Point mutations in a minibinder against a putative acyl-CoA thioester hydrolase

The target is a putative acyl-CoA thioester hydrolase from Tissierellia: MKAKQDTKTIVKFRANGDMGNFYGLLHGGELFKMMDTIAGVCTRRFCSNKTLTKAVNNLTFNAPTKLGEIIKITAIIDYVGKTSMECFVRAKVEGTDIIKASGYFTMVSVSEDGESEIVNEKIEYVTDEDKMYRDLAIERRKIYKEVNLLQQNYKL

The starting binder has 69 residues: GVDRGDPDYFTFLFGLPDGDRTPRFVARVPYSENPEPEDDDQATASTIWDAQQVAVRRALRFADELRAQ

Here is the predicted structure of the unmutated complex.
Amino acid sequence: MKAKQDTKTIVKFRANGDMGNFYGLLHGGELFKMMDTIAGVCTRRFCSNKTLTKAVNNLTFNAPTKLGEIIKITAIIDYVGKTSMECFVRAKVEGTDIIKASGYFTMVSVSEDGESEIVNEKIEYVTDEDKMYRDLAIERRKIYKEVNLLQQNYKL
Amino acid sequence: GVDRGDPDYFTFLFGLPDGDRTPRFVARVPYSENPEPEDDDQATASTIWDAQQVAVRRALRFADELRAQ
């Protein structure tokens, strides 16, 4: 059993230029890929099985990332299900409260063959705040189930 | 990062909390227009995305080594 705060993964980096960036901004897709990778590191440090991103519910880009900004990405596991884990991931400007993006990443535990595997590791929810975020994640999963059904039923 | 005095490195600083400590790890991945297959310690990258992948592999190895202590 691991304390929730020990699942945290932090990375800091300077937003480097992409030669194709028209506005001098890091493309949102590039920031998303970086956030998704850190969710993967977060669950790799926790879960003994291979982990993959199943869903992002949802990703919000709160402000554009200017090239040259120093970005801090933090990922933490707030809930462990049977074969899945939820990571909260936030990107912000280092040393400030300026949020660039955030999202809840549903990560799944899988075998080498890609089949779902039970997550054997458990989180110790030490504080009332840890328990609150766990309970909120449980409620979010109910909402995601309904939203995903509507999404799956969209006719093109 | 892009640095006027730096010959083009992608730099990543990781914090990997473990109990009451937060070990830190720095990955510096050289820019190369034509990266060649290398082990993680010598790898270069042409994009920040590819550099992050290299940096992440180094950080995970570091974290695994800490847990083995």

The site combines a target strand, T9 to R14, with a helix that presents K33, M34, T37, I38, V41, R44 and R45. The binder's first strand pairs with the target strand, and its first helix lies against the target helix. The structures here are predictions, and every binding outcome is computed from their interfaces rather than measured. Each variant is compared with the template, meaning the best design up to that point.

The first mutation is F10G, in the binder's first strand, where the phenylalanine only grazes target N16. The variant is predicted to bind far more weakly, and the template stays as it is. The model cannot place this binder with confidence. Such a marginal contact hardly explains the loss, so the likelier cause is internal: glycine is a poor strand former, and removing the ring may undermine the binder's own packing.

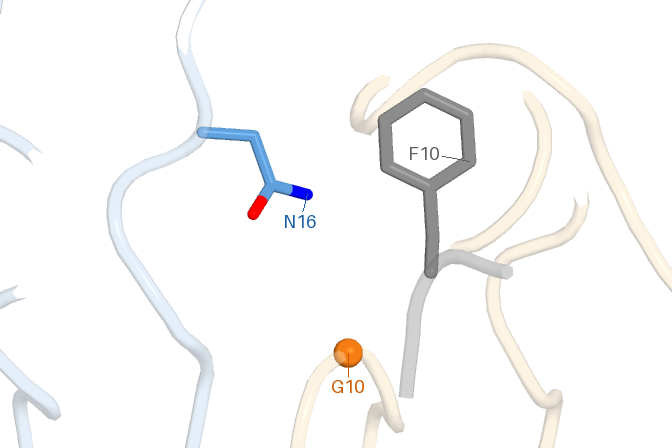
F10G near target N16, with the old side chain in gray, the new residue in orange and the target in blue. The close-ups each come from a single predicted structure, whose polar contacts are dashed; some don't hold up in repeat predictions, and the text doesn't count them.

Q53Y replaces a glutamine on the binder helix that hydrogen bonds to target T37. Predicted affinity decreases, so Q53 stays. The tyrosine finds no lasting contact with the target, probably because its long, rigid side chain cannot put a polar group where the amide sits.

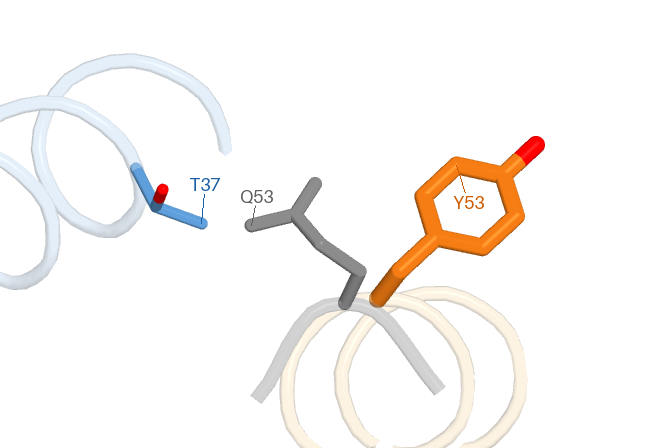
Q53Y beside target T37.

One position back, Q52R changes a glutamine that rests against target M34 and T37 and hydrogen bonds to the M34 backbone. This is a much poorer predicted binder, and it is set aside. There is no reliable pose to inspect, but a reasonable inference is that a long, charged side chain is hard to accommodate on this largely nonpolar part of the target helix.

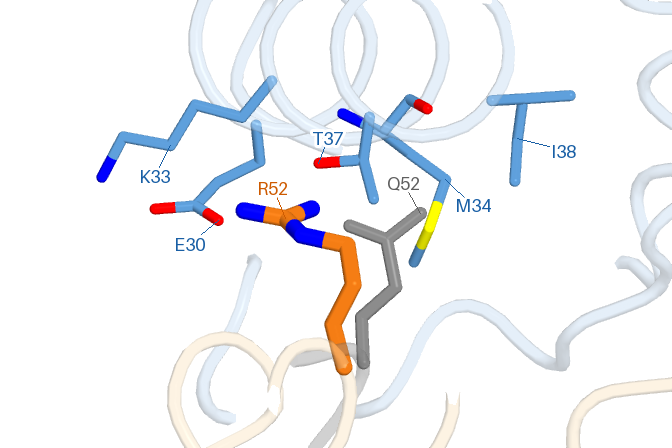
Q52R with target E30, K33, M34, T37 and I38.

R4F is in the binder's N-terminal loop, where the arginine has no consistent partner on the target. The variant is predicted to bind more tightly and becomes the template. F4 lies against target K12, F13 and I70, which suggests that the ring anchors the loop on a hydrophobic patch that includes the lysine's carbon chain. The gain comes even though this model lacks the hydrogen bond from binder Q52 to target M34.

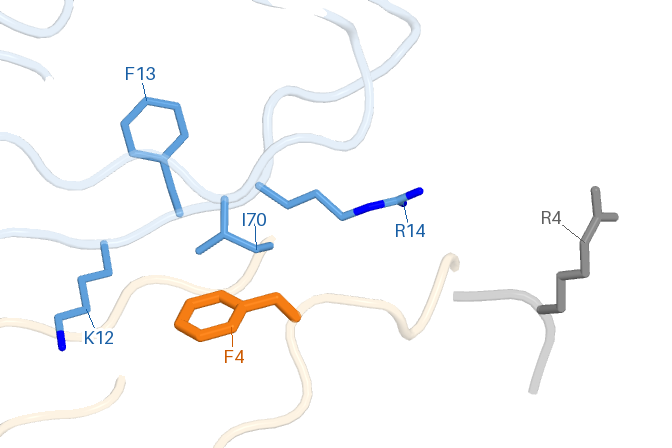
R4F with target K12, F13, R14 and I70, the old binder superimposed on the new pose.

G15E adds a side chain to the binder's pairing strand, where the glycine makes a main-chain hydrogen bond with target I10. Predicted affinity increases, and E15 is carried forward with F4. The backbone bond remains, while the glutamate packs against I10 and forms a salt bridge with target K12. Both additions plausibly help, and replacing glycine may also steady the strand.

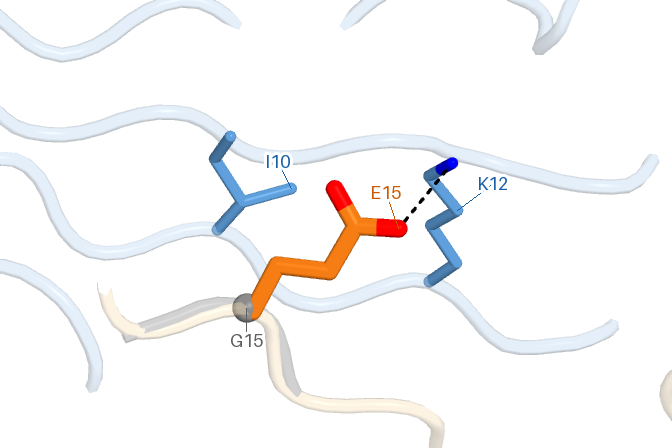
G15E alongside target I10 and K12.

Q52F returns to the binder helix. In the current template, Q52 touches target M34 and T37 and again shows its hydrogen bond to the M34 backbone. The variant is predicted to bind better, so F52 joins the template. The ring contacts target V11, M34, T37 and I38, spanning the strand and the helix. Nearby, binder W49 gains contact with M34 as binder I48 loses it, and binder F10 comes away from target N16. Taken with the arginine result, this suggests a hydrophobic recess where nonpolar bulk is worth more than a hydrogen bond.

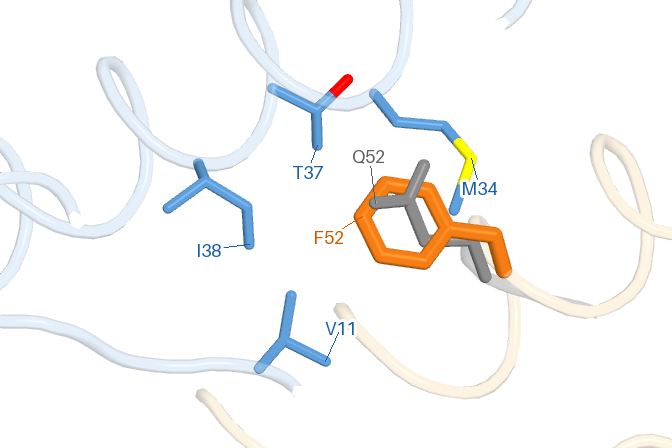
Q52F among target V11, M34, T37 and I38.

D18N removes the charge from a binder loop residue that brushes target D6. Predicted affinity is about the same, and the mutation is not kept. The asparagine is just as peripheral, although binder Y31 picks up a contact with target M19 elsewhere. Any repulsion between the aspartates is apparently too small to matter.

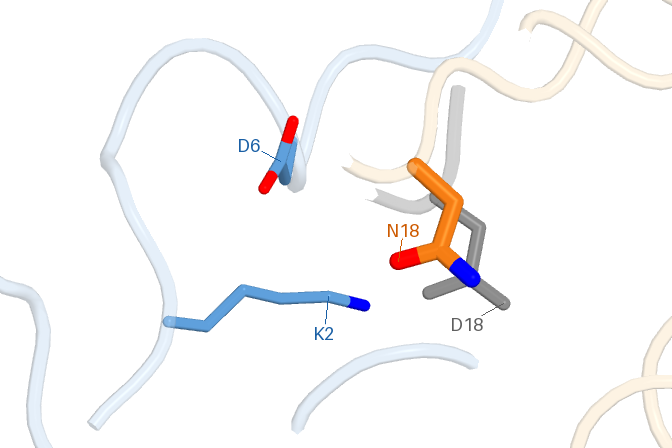
Binder mutation D18N near target K2 and D6.

F4Y adds a hydroxyl to the binder ring that sits on target K12, F13 and I70. The variant is predicted to bind about as well as the template, which retains F4. Tyrosine covers the same residues, so the shared aromatic ring seems to be what this patch responds to.

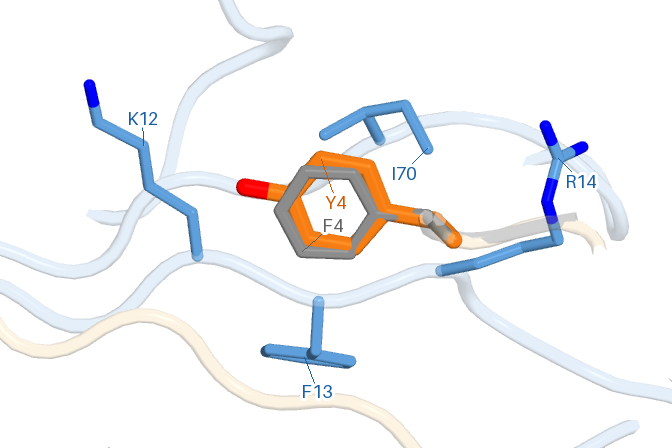
F4Y with target K12, F13, R14 and I70.

G19K alters a binder loop glycine whose backbone hydrogen bonds to target D6. Predicted binding hardly moves, and G19 stays. The lysine keeps that bond but forms no salt bridge with the aspartate. Its side chain probably remains in solvent, a reminder that opposite charges can be neighbors without pairing.

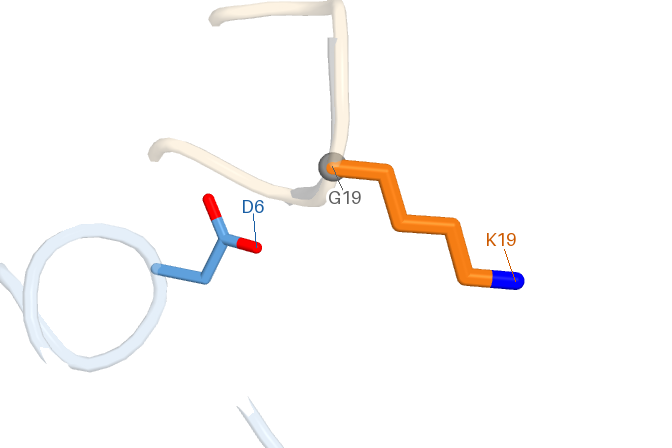
G19K next to target D6.

On the binder helix, L60E replaces a leucine that leans on target V41 and R44. The result is a comparable predicted binder, leaving the template unchanged. E60 still packs against V41 and now makes a salt bridge with R44. That ion pair may only repay the lost nonpolar contact and the cost of desolvation, particularly as binder D64 already pairs with the same arginine.

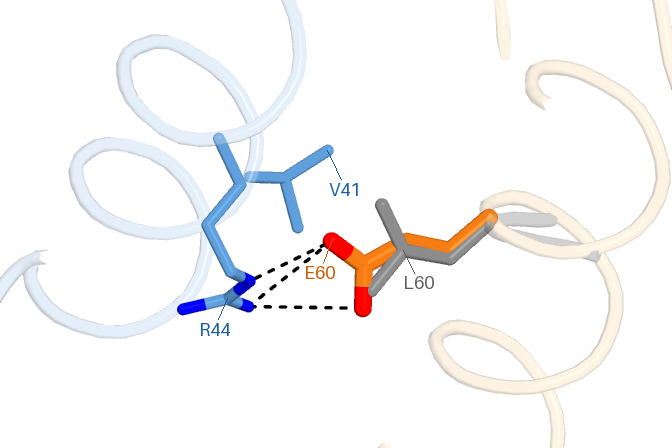
L60E facing target V41 and R44.

G1E changes the binder's first residue, which makes no regular contact with the target. There is no appreciable change in predicted affinity, so the glycine remains. The glutamate also finds no partner, as one might expect at a mobile chain end.

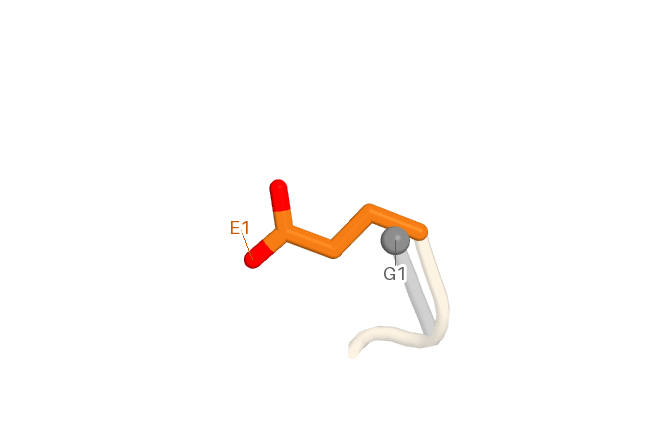
G1E, with no target residue near enough to draw.

L13E is in the binder's pairing strand, where the leucine shares a backbone hydrogen bond with target K12 and also packs against it. The variant is predicted to bind neither better nor worse and is not adopted. The backbone bond survives, the packing disappears, and no salt bridge replaces it. Position 13 seems to contribute mainly through its main chain, whereas glutamate at binder position 15 does engage the charge of that lysine.

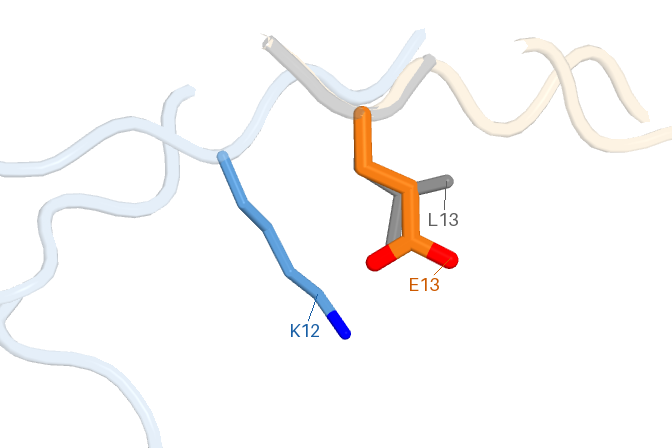
L13E opposite target K12.

S46I swaps a binder loop serine that is only just in reach of target D18. Predicted affinity stays level, and the template keeps S46. Isoleucine makes equally scant contact, so the added hydrophobic bulk presumably has nothing to bury itself against.

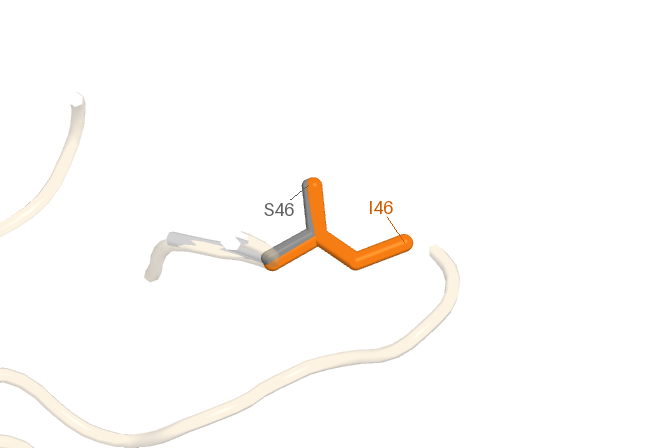
S46I, with no target residue within drawing distance.

P17T changes the binder loop just past the pairing strand. The proline rests on target K8, and its backbone hydrogen bonds to target R45. The two designs are predicted to bind similarly, so P17 stays. Threonine preserves those interactions, touches target D6 and adds a main-chain hydrogen bond with K8, plausibly through the amide hydrogen that proline lacks. However, binder G19 loses its bond to D6, and the gains and losses may cancel.

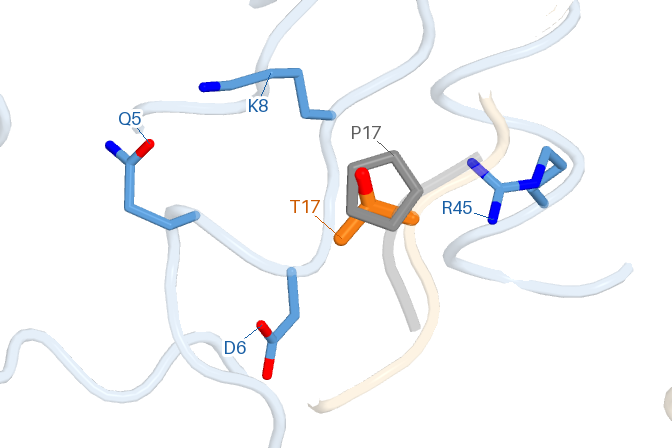
P17T with target Q5, D6, K8 and R45.

F10Y revisits the binder strand, where the phenylalanine now lightly touches target D18. Predicted affinity is essentially unchanged, and F10 is retained. The tyrosine hydrogen bonds to that aspartate, but an exposed bond competes with water and may add little. The contrast with glycine supports the idea that a ring here mostly serves the binder's own structure.

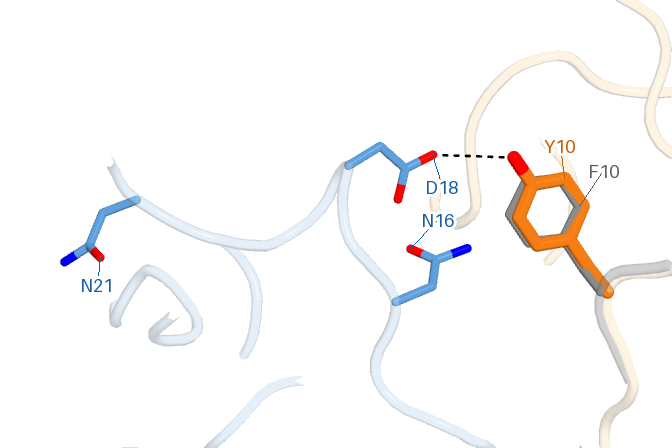
F10Y near target N16, D18 and N21.

G5L puts a side chain on a binder loop glycine that skims target R14. This variant is an equivalent predicted binder and is not carried forward. The leucine packs against R14, and binder Y31 gains contact with target M19. Packing on a flexible surface arginine may bury too little to make a difference.

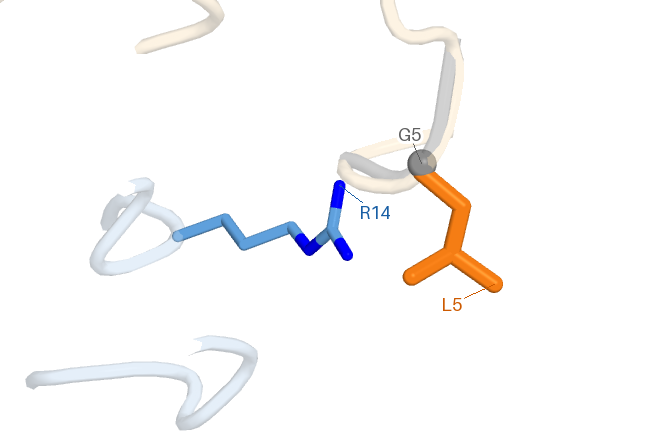
G5L beside target R14.

L60K introduces a positive charge in place of the binder leucine that contacts target V41 and R44. Predicted binding is much the same, so L60 remains. Lysine loses the R44 contact and only grazes V41, while binder T47 gains contact with target D18. Since leucine, glutamate and lysine fare alike, position 60 probably lies on a tolerant rim of the interface.

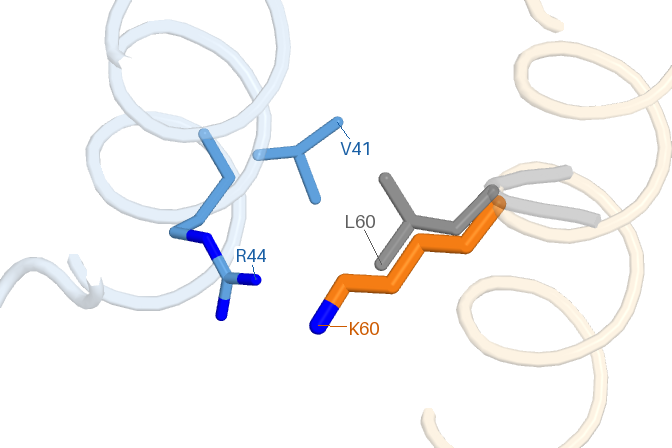
L60K with target V41 and R44.

L16F enlarges a binder loop residue that packs against target R45 and hydrogen bonds to it through the backbone. Predicted affinity shows no clear shift, and the template keeps L16. The ring touches target T9 and R45, and binder P17 gains contact with target I10, but positions 16 and 17 of the binder both lose their backbone bonds to R45. This looks like an even exchange of hydrogen bonding for packing.

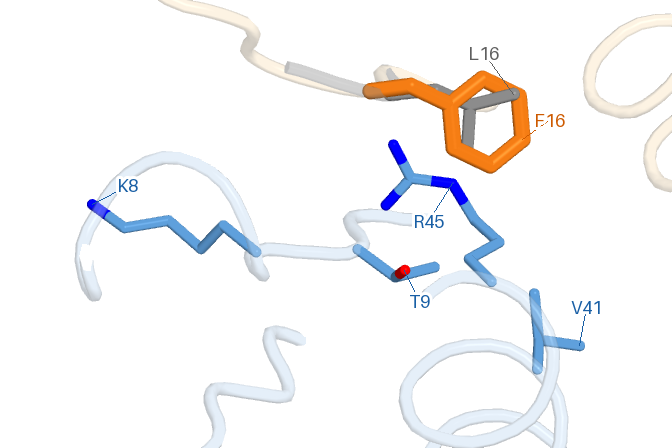
L16F among target K8, T9, V41 and R45.

The best design overall carries R4F, G15E and Q52F. It has a confidently modelled interface and is predicted to bind far more tightly than the starting binder. Its sequence is: GVDFGDPDYFTFLFELPDGDRTPRFVARVPYSENPEPEDDDQATASTIWDAFQVAVRRALRFADELRAQ

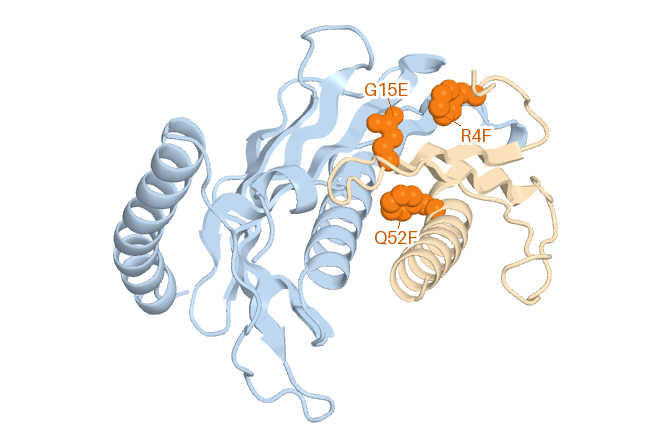
The whole final complex, with the target in pale blue, the binder in pale orange and the side chains that differ from the start as orange spheres.

Against this target, the predictions favor a binder strand that pairs through positions 13 and 15 with the backbone of target K12 and I10, with glutamate at 15 to reach the lysine's charge. They also favor phenylalanine at binder position 52, between target V11, M34, T37 and I38, and either phenylalanine or tyrosine at position 4, over target K12, F13 and I70. Binder F12, F14, I48, W49 and V56 supply the surrounding nonpolar contacts, although no variant tests them.

The predictions also favor keeping an aromatic ring at binder position 10 and glutamine at 53. The substitutions to avoid are glycine at 10, arginine at 52 and, less severely, tyrosine at 53. Binder positions 1, 5, 16 to 19, 46 and 60, along with the side chain at 13, tolerate the mutations tried, but new contacts there bring no clear gain in predicted affinity.